Researcher: The target is nuclear transport factor 2 from Dictyostelium discoideum: MQSVDPQVVGVGKQFVEHYYGIFDSNRAGLTQIYQQQTTLTWEGKFLSGADAIVKHIVELPFQQTNRKINSIDCQQTYQPGIMITVTGTLIIDGEAKNQLKFVQVFNLASNNGSFLLINDFFRLVLD

The starting binder is a nanobody, numbered sequentially along its chain: QVQLQESGGGLVQPGSSLRLSCAASGFTFDKYVMAWVRQAPGKGPEWVSSIFPDGDNTWYATSVKGRFSISRDNPSKTLYLQMNSLRPEDSAVYYCARRKMLFGPHPKEYRGQGTQVTVSS

The two are predicted to dock like this:
């Protein structure tokens, strides 16, 4: 019988709710999540380290985001940790014409009962 | 002032059960992730289990999953660990710990004095 461990799914979904809760309310608060070892690829642009990543996100040319999450898929990794794939619709500055499909992938490393964000991939889905 | 007081340890035979309690005070208990950490003599700390503020999301170390159950009662500011099918390798001092989140850097982990659990034949 093959299934994903419910603990993995539970932790992964809690991370997604936490991450987007901060992003969509006050992006500067993401300093709580990004680490010095974290890498982000944002629409093809590679960034390394918490300072560079948070600066990039804070400086994005919009003030407000809201989103509808369409799917959250989680798997345990050999690291060990959790890989999370999120799809959804992002609404920028409350404007209906600014509804953009996105995919984001998070890789969390397990560390003594905590989970640290190590890798992050964000991409708008245009087709 | 953050205070955590563990109780419920003891000396038991293999296969026995114990229930640990942790009384918390000095902070808004229902805003924090709570955890159990154990330490055997001569070994480093080993995380055992964590529980989110809502009480429904739990996480366990592989070594205890299926045998231990973490729970919390937010109105009474009390954390619990039900330990079933105890083994000699579970012998340790068990600490209640406060964490802000499971994710990202932790500013500081507060823990109590601990309660001794000894499993021997």
């Amino acid at each position: 019988m093959q299934s994903v461990d419910p603990q993995v799914v539970g932790v992964g979904k809690q991370f997604v709710e936490h991450y987007y809760g901060i992003f969509d309310s006050n992006r500067a608060g993401l300093t709580q999540i990004y680490q010095q070892q974290t890498t982000l690829t944002w629409e093809g642009k590679f960034l390394s380290g918490a300072d560079a990543i948070v600066k990039h996100i804070v400086e994005l040319p919009f003030q407000q985001t809201n989103r509808k999450i369409n799917s959250i898929d989680c798997q345990q990794t050999y690291q060990p940790g959790i890989m999370i794939t999120v799809t959804g619709t992002l609404i920028i500055d409350g404007e209906a014409k600014n509804q953009l499909k996105f995919v984001q992938v998070f890789n969390l490393a397990s560390n003594n009962g905590s989970f640290l964000l190590i890798n992050d991939f964000f991409r708008l889905v245009l087709d | 002032q953050v205070q955590l007081q563990e109780s419920g340890g003891g000396l038991v035979q293999p296969g026995s059960s114990l229930r640990l309690s942790c009384a918390a005070s000095g902070f808004t208990f229902d805003k924090y992730v709570m955890a159990w950490v154990r330490q055997a003599p001569g070994k480093g700390p080993e995380w055992v289990s964590s529980i989110f503020p809502d009480g429904d999301n739990t996480w366990y170390a592989t070594s205890v999953k299926g045998r231990f159950s973490i729970s919390r009662d937010n109105p009474s500011k009390t954390l619990y660990l039900q330990m079933n099918s105890l083994r000699p390798e579970d012998s340790a001092v068990y600490y209640c710990a406060r964490r802000k989140m499971l994710f990202g850097p932790h500013p500081k982990e507060y823990r109590g004095q601990g309660t001794q659990v000894t499993v021997s034949s």

How does it sit?

Modeller: All structures and binding outcomes here are computed, not measured. The binder's CDR3 loop lies against a target strand, where L102 and G104 form backbone hydrogen bonds with target F115. Between them, F103 nestles among target V11, Q14, F15, H18 and F115. From CDR2, F52 rests on target Q14, and W59 on target Q7, V11 and F115. In the framework, W47 meets the target's N112 and G113 loop, and K65 forms a salt bridge with target D5.

Researcher: Taking that as the working design, does the binder attach better after R99H, F103V and G104V?

Modeller: No, it is predicted to attach far less well, with no reliable pose. The substitutions remove an arginine bonded to the target loop, shrink the central aromatic and add bulk at a strand-pairing glycine. This step cannot separate their effects.

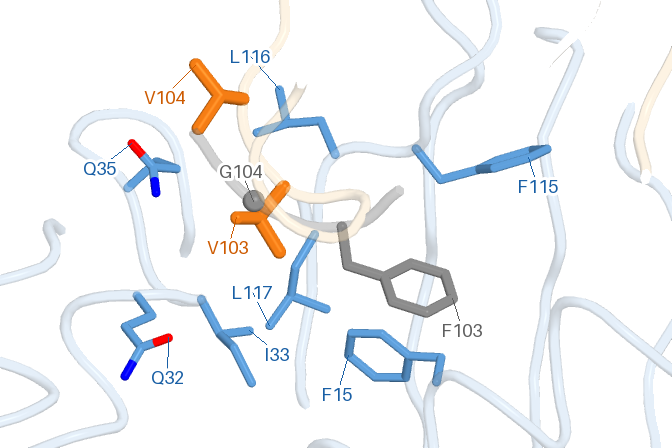
Binder F103V and G104V near target F15, Q35 and F115, with old side chains gray, new ones orange and target residues blue. The close-ups each come from a single predicted structure, whose polar contacts are dashed; some don't hold up in repeat predictions, and the text doesn't count them.

Researcher: Would it bind better or worse after D30E, V33A and M101P?

Modeller: Worse, by the prediction, and its placement is uncertain. Of these residues, only M101 has a steady contact beforehand, with target H18. Proline might distort CDR3, though the other substitutions could also matter.

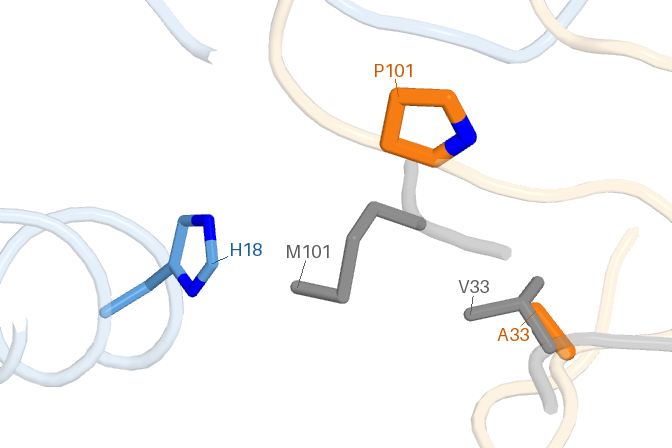
Binder M101P and V33A, with target H18.

Researcher: What's the likely effect of D30S, M101G and H106I?

Modeller: A predicted loss in binding, again without a settled pose. Binder D30 and H106 have no lasting contacts to lose. Glycine removes the side chain lying on target H18 and may loosen the loop.

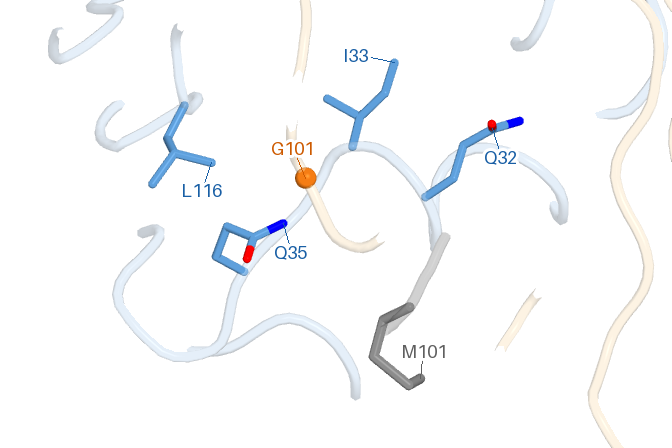
Binder M101G, with the old binder overlaid on the new pose, and target Q32, I33, Q35 and L116.

Researcher: Do M101N and K108F reduce affinity?

Modeller: Yes, they probably reduce predicted affinity. The methionine on target H18 becomes shorter and polar, while binder K108, which has no steady partner, loses its charge. The new pose is too uncertain to show which matters.

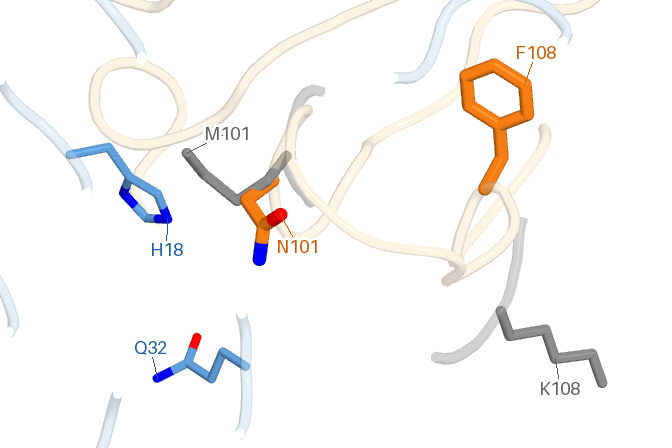
Binder M101N and K108F, with target H18 and Q32.

Researcher: Does R99H alone compromise recognition of the target?

Modeller: No, modelled recognition is about the same. The arginine's hydrogen bonds to the backbone of target N112 and G113 disappear, while binder Y60 picks up target Q7. The arginine therefore seems dispensable. The start remains the working design.

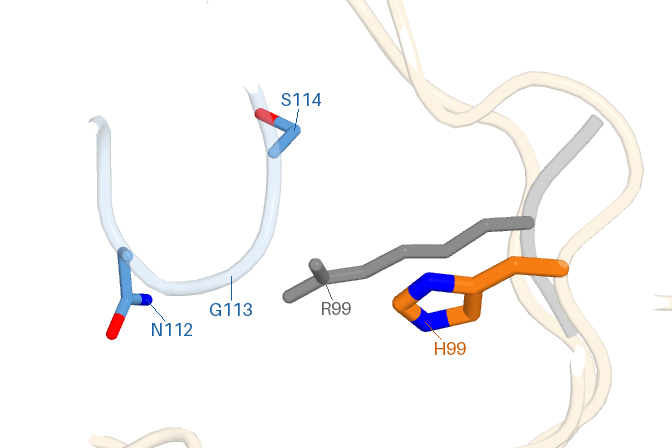
Binder R99H, with target N112, G113 and S114.

Researcher: Does the binder attach better after L102M, F103V and P105H?

Modeller: No, it is expected to attach about as before, so these are not kept. M102 preserves the backbone bond to target F115 and reaches target V11 and Q14, while V103 touches target F15, L108 and F115. H105 hydrogen-bonds to target Q32 and Q35. CDR2 gains contacts, but the salt bridge to target D5 goes. Neighbours may be compensating for the missing ring.

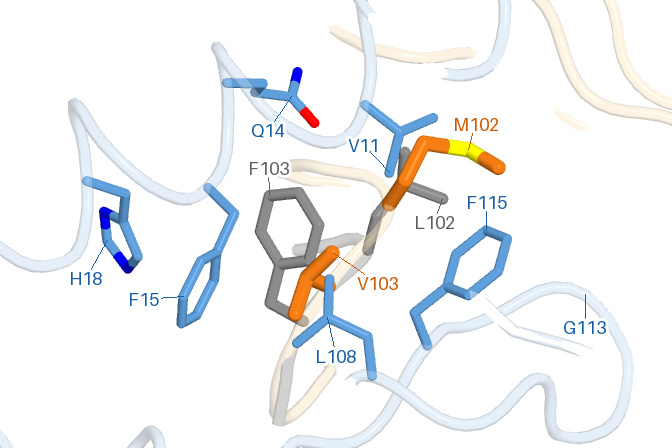
Binder F103V and L102M, with target V11, Q14, F15, L108 and F115.

Researcher: Better or worse after S50K, M101Y and L102E?

Modeller: Worse, as modelled, with no dependable pose. Binder S50 only grazes target G113, so lysine may not fit there, and glutamate puts a charge on the strand-pairing segment. Tyrosine could also disturb the contact with target H18.

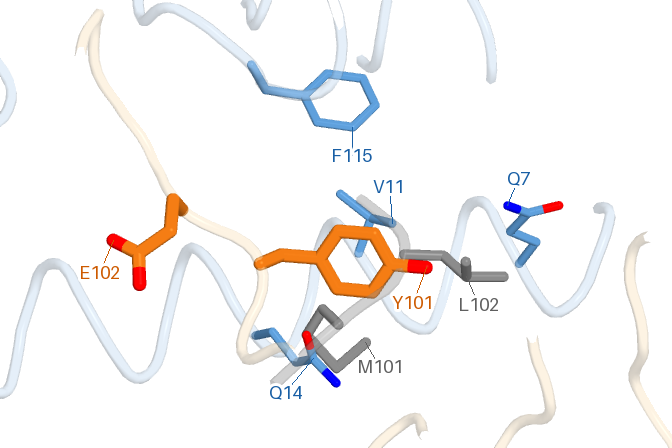
Binder M101Y and L102E, with the old binder overlaid on the new pose, and target Q7, V11, Q14 and F115.

Researcher: What's the likely effect of F52L and H106T?

Modeller: A loss in predicted binding, with the placement unresolved. Binder F52 lies on target Q14, whereas H106 has no steady contact. Leucine may replace the flat ring poorly, but that substitution is not isolated.

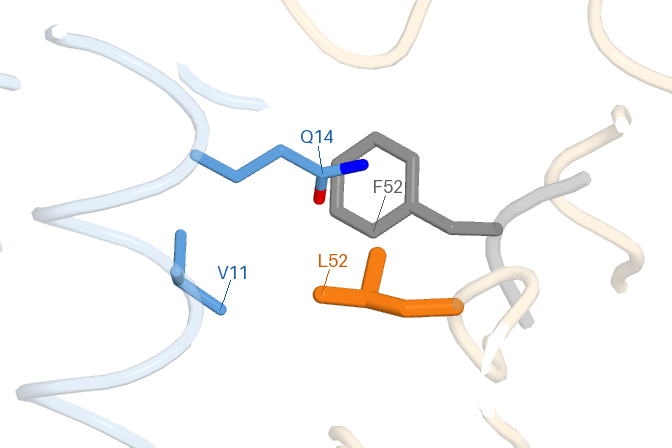
Binder F52L, with target V11 and Q14.

Researcher: Do T58N, W59N and L102Y reduce affinity?

Modeller: Yes, computed affinity falls, and no clear pose emerges. Asparagine is unlikely to cover target Q7, V11 and F115 as tryptophan does, and tyrosine might crowd the backbone pairing. The working design is still the start.

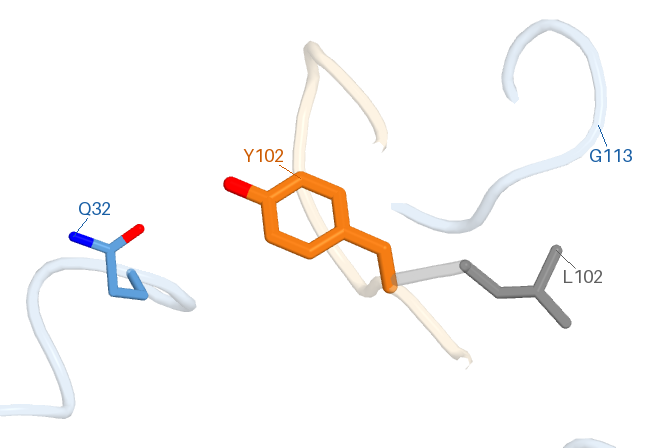
Binder L102Y, with target Q32 and G113.

Researcher: Do T58A, L102I and H106P compromise recognition?

Modeller: No, predicted recognition improves greatly, and this becomes the working design. A58 still brushes target Q7, I102 keeps the backbone bond to target F115, and P106 has no stable contact. Binder W59 gains a hydrogen bond to the backbone of target G113 as R99 loses its own. These small shifts hardly explain the gain. Isoleucine favors strand geometry and proline restricts the backbone, so they may hold CDR3 in its binding shape.

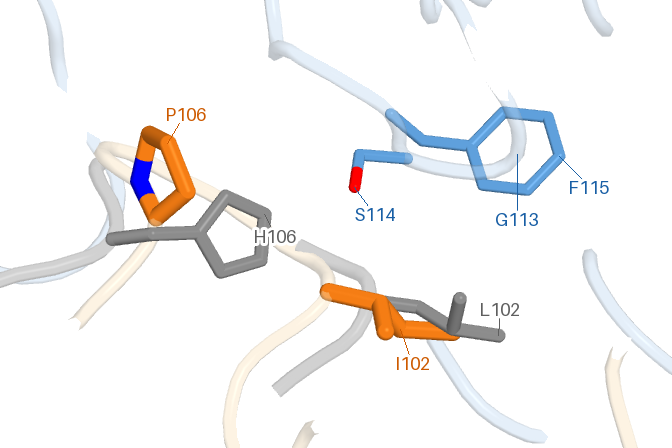
Binder L102I and H106P, with target G113, S114 and F115.

Researcher: Does the binder attach better after K100D?

Modeller: Yes, it is predicted to attach better, and D100 is carried forward. Neither side chain steadily touches the target, so contacts offer no explanation. Reversing the charge may alter loop shape or longer-range electrostatics.

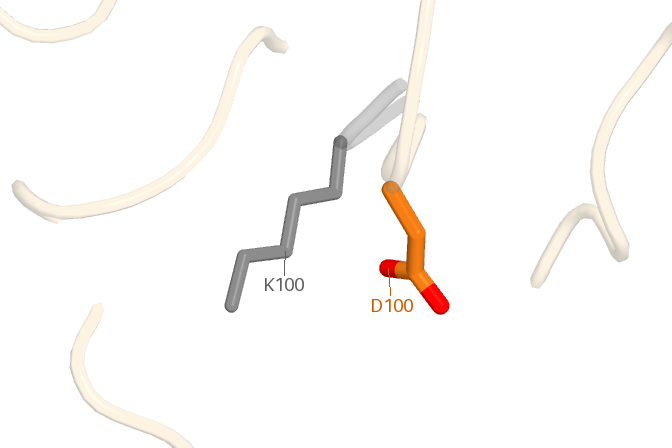
Binder K100D, with no target residue close enough to draw.

Researcher: Would it bind better or worse after R99E, M101N and P107S?

Modeller: Slightly better in the prediction, so all three join the working design. E99 gives up the bond to target N112, N101 leaves target H18 to skim Q32 and S114, and S107 loses a faint touch on target S114. Binder N57 gains packing on target G10. Since contacts are mostly lost, the cause is unclear, but methionine at 101 appears unnecessary here.

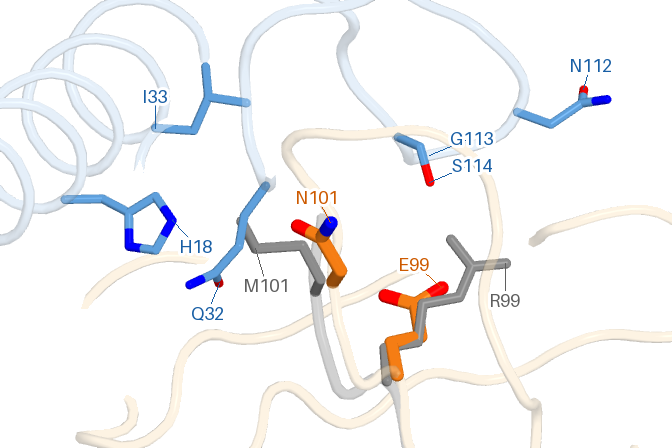
Binder M101N and R99E, with target H18, Q32, N112 and S114.

Researcher: What's the likely effect of P105N?

Modeller: No real change in expected binding, so proline stays. Packing against target Q35 becomes a hydrogen bond, and binder N101 bonds to the backbone of target Q32. Such bonds may only repay the cost of displacing water.

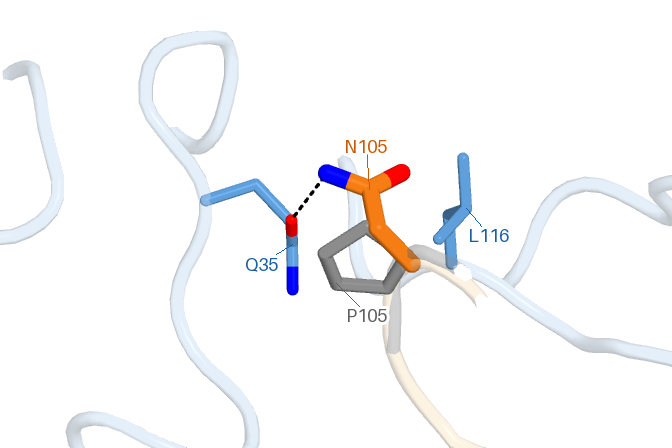
Binder P105N, with target Q35 and L116.

Researcher: Do I102H, F103L and P105L reduce affinity?

Modeller: Yes, predicted affinity drops sharply, with no trustworthy pose, and they are dropped. This step alters the residue paired with target F115, the central ring and the proline on target Q35 together. Histidine may fail to compensate for a smaller residue 103 as methionine seemingly can.

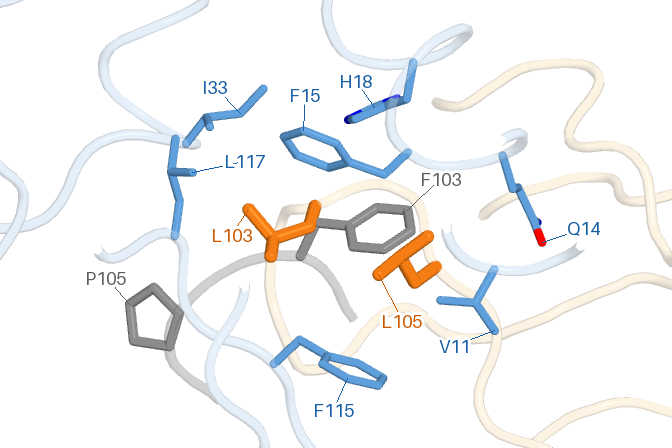
Binder F103L and P105L, with target V11, F15, H18 and F115.

Researcher: Do N57L, A58H and P105I compromise recognition?

Modeller: No, computed recognition is essentially unaffected, and the working design stands. L57 spreads over target Q7, G10 and V11, and H58 hydrogen-bonds to target Q7. However, I105 only grazes target Q35 and L116, and binder F52 and W59 lose packing on target V11 and G113, respectively. Gains and losses may cancel.

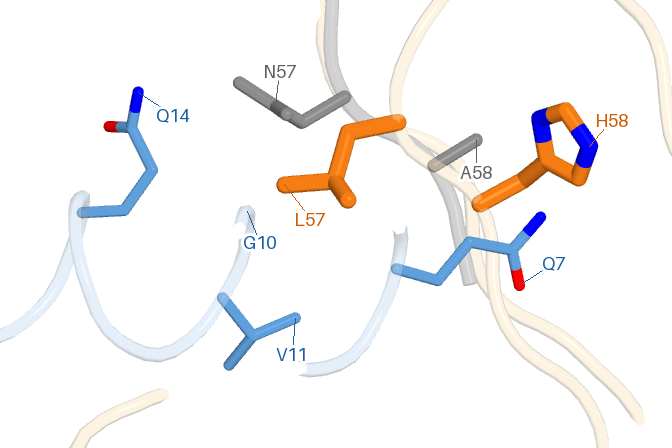
Binder N57L and A58H, with target Q7, G10, V11 and Q14.

Researcher: Does the binder attach better after N57T and E99N?

Modeller: Yes, slightly better as modelled, and both are kept. T57 extends the contact from target G10 to V11 and Q14, and binder D54 gains a hydrogen bond to target Q14. Residue 99 still has no steady partner. Compact, branched threonine may suit this helix face, though either substitution could contribute.

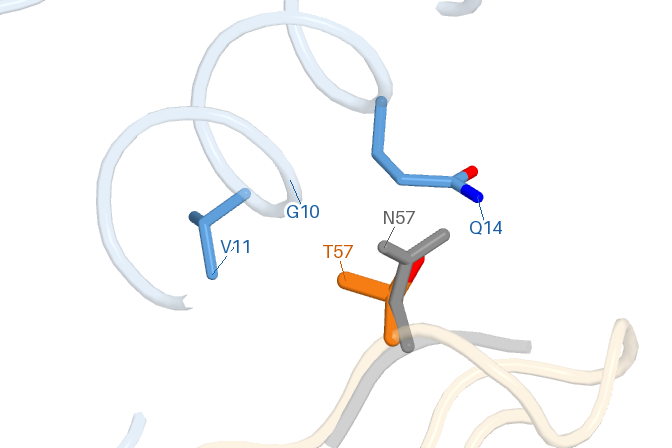
Binder N57T, with target G10, V11 and Q14.

Researcher: Which design is best overall?

Modeller: This working design, predicted to bind far better than the start and with a confidently modelled interface: QVQLQESGGGLVQPGSSLRLSCAASGFTFDKYVMAWVRQAPGKGPEWVSSIFPDGDTAWYATSVKGRFSISRDNPSKTLYLQMNSLRPEDSAVYYCARNDNIFGPPSKEYRGQGTQVTVSS

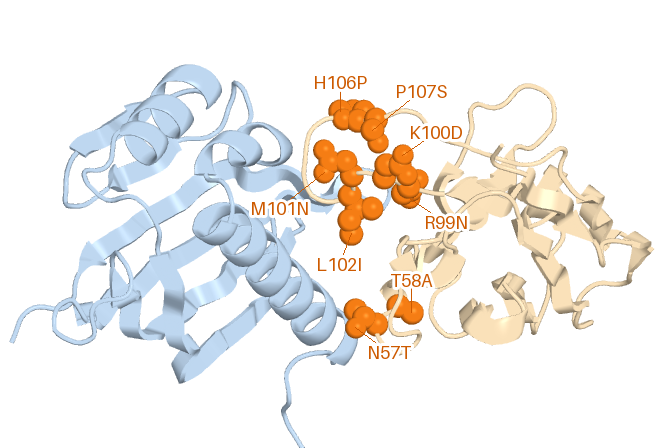
The final complex, with the target pale blue, the binder pale orange and side chains that differ from the start as orange spheres.

Researcher: What does this target want from a binder?

Modeller: The predictions favor backbone pairing between binder 102 and target F115, beside a large hydrophobic side chain, F103, against target V11, F15 and F115. They favor aromatic F52 and W59 along the helix, with compact T57 and a hydrogen bond from D54 to target Q14. At the edges, W47 covers the target loop, K65 pairs with target D5, N101 bonds to the backbone of target Q32, and P105 rests on target Q35.

The largest predicted gain comes from A58, I102 and P106 as a group, and aspartate beats lysine at 100 without a steady contact. Extra hydrogen bonds alone do not assure improvement. The predictions argue against shrinking the aromatics without compensation, adding bulk at G104 or putting charge at 50 and 102, though each of those warnings rests on combined substitutions.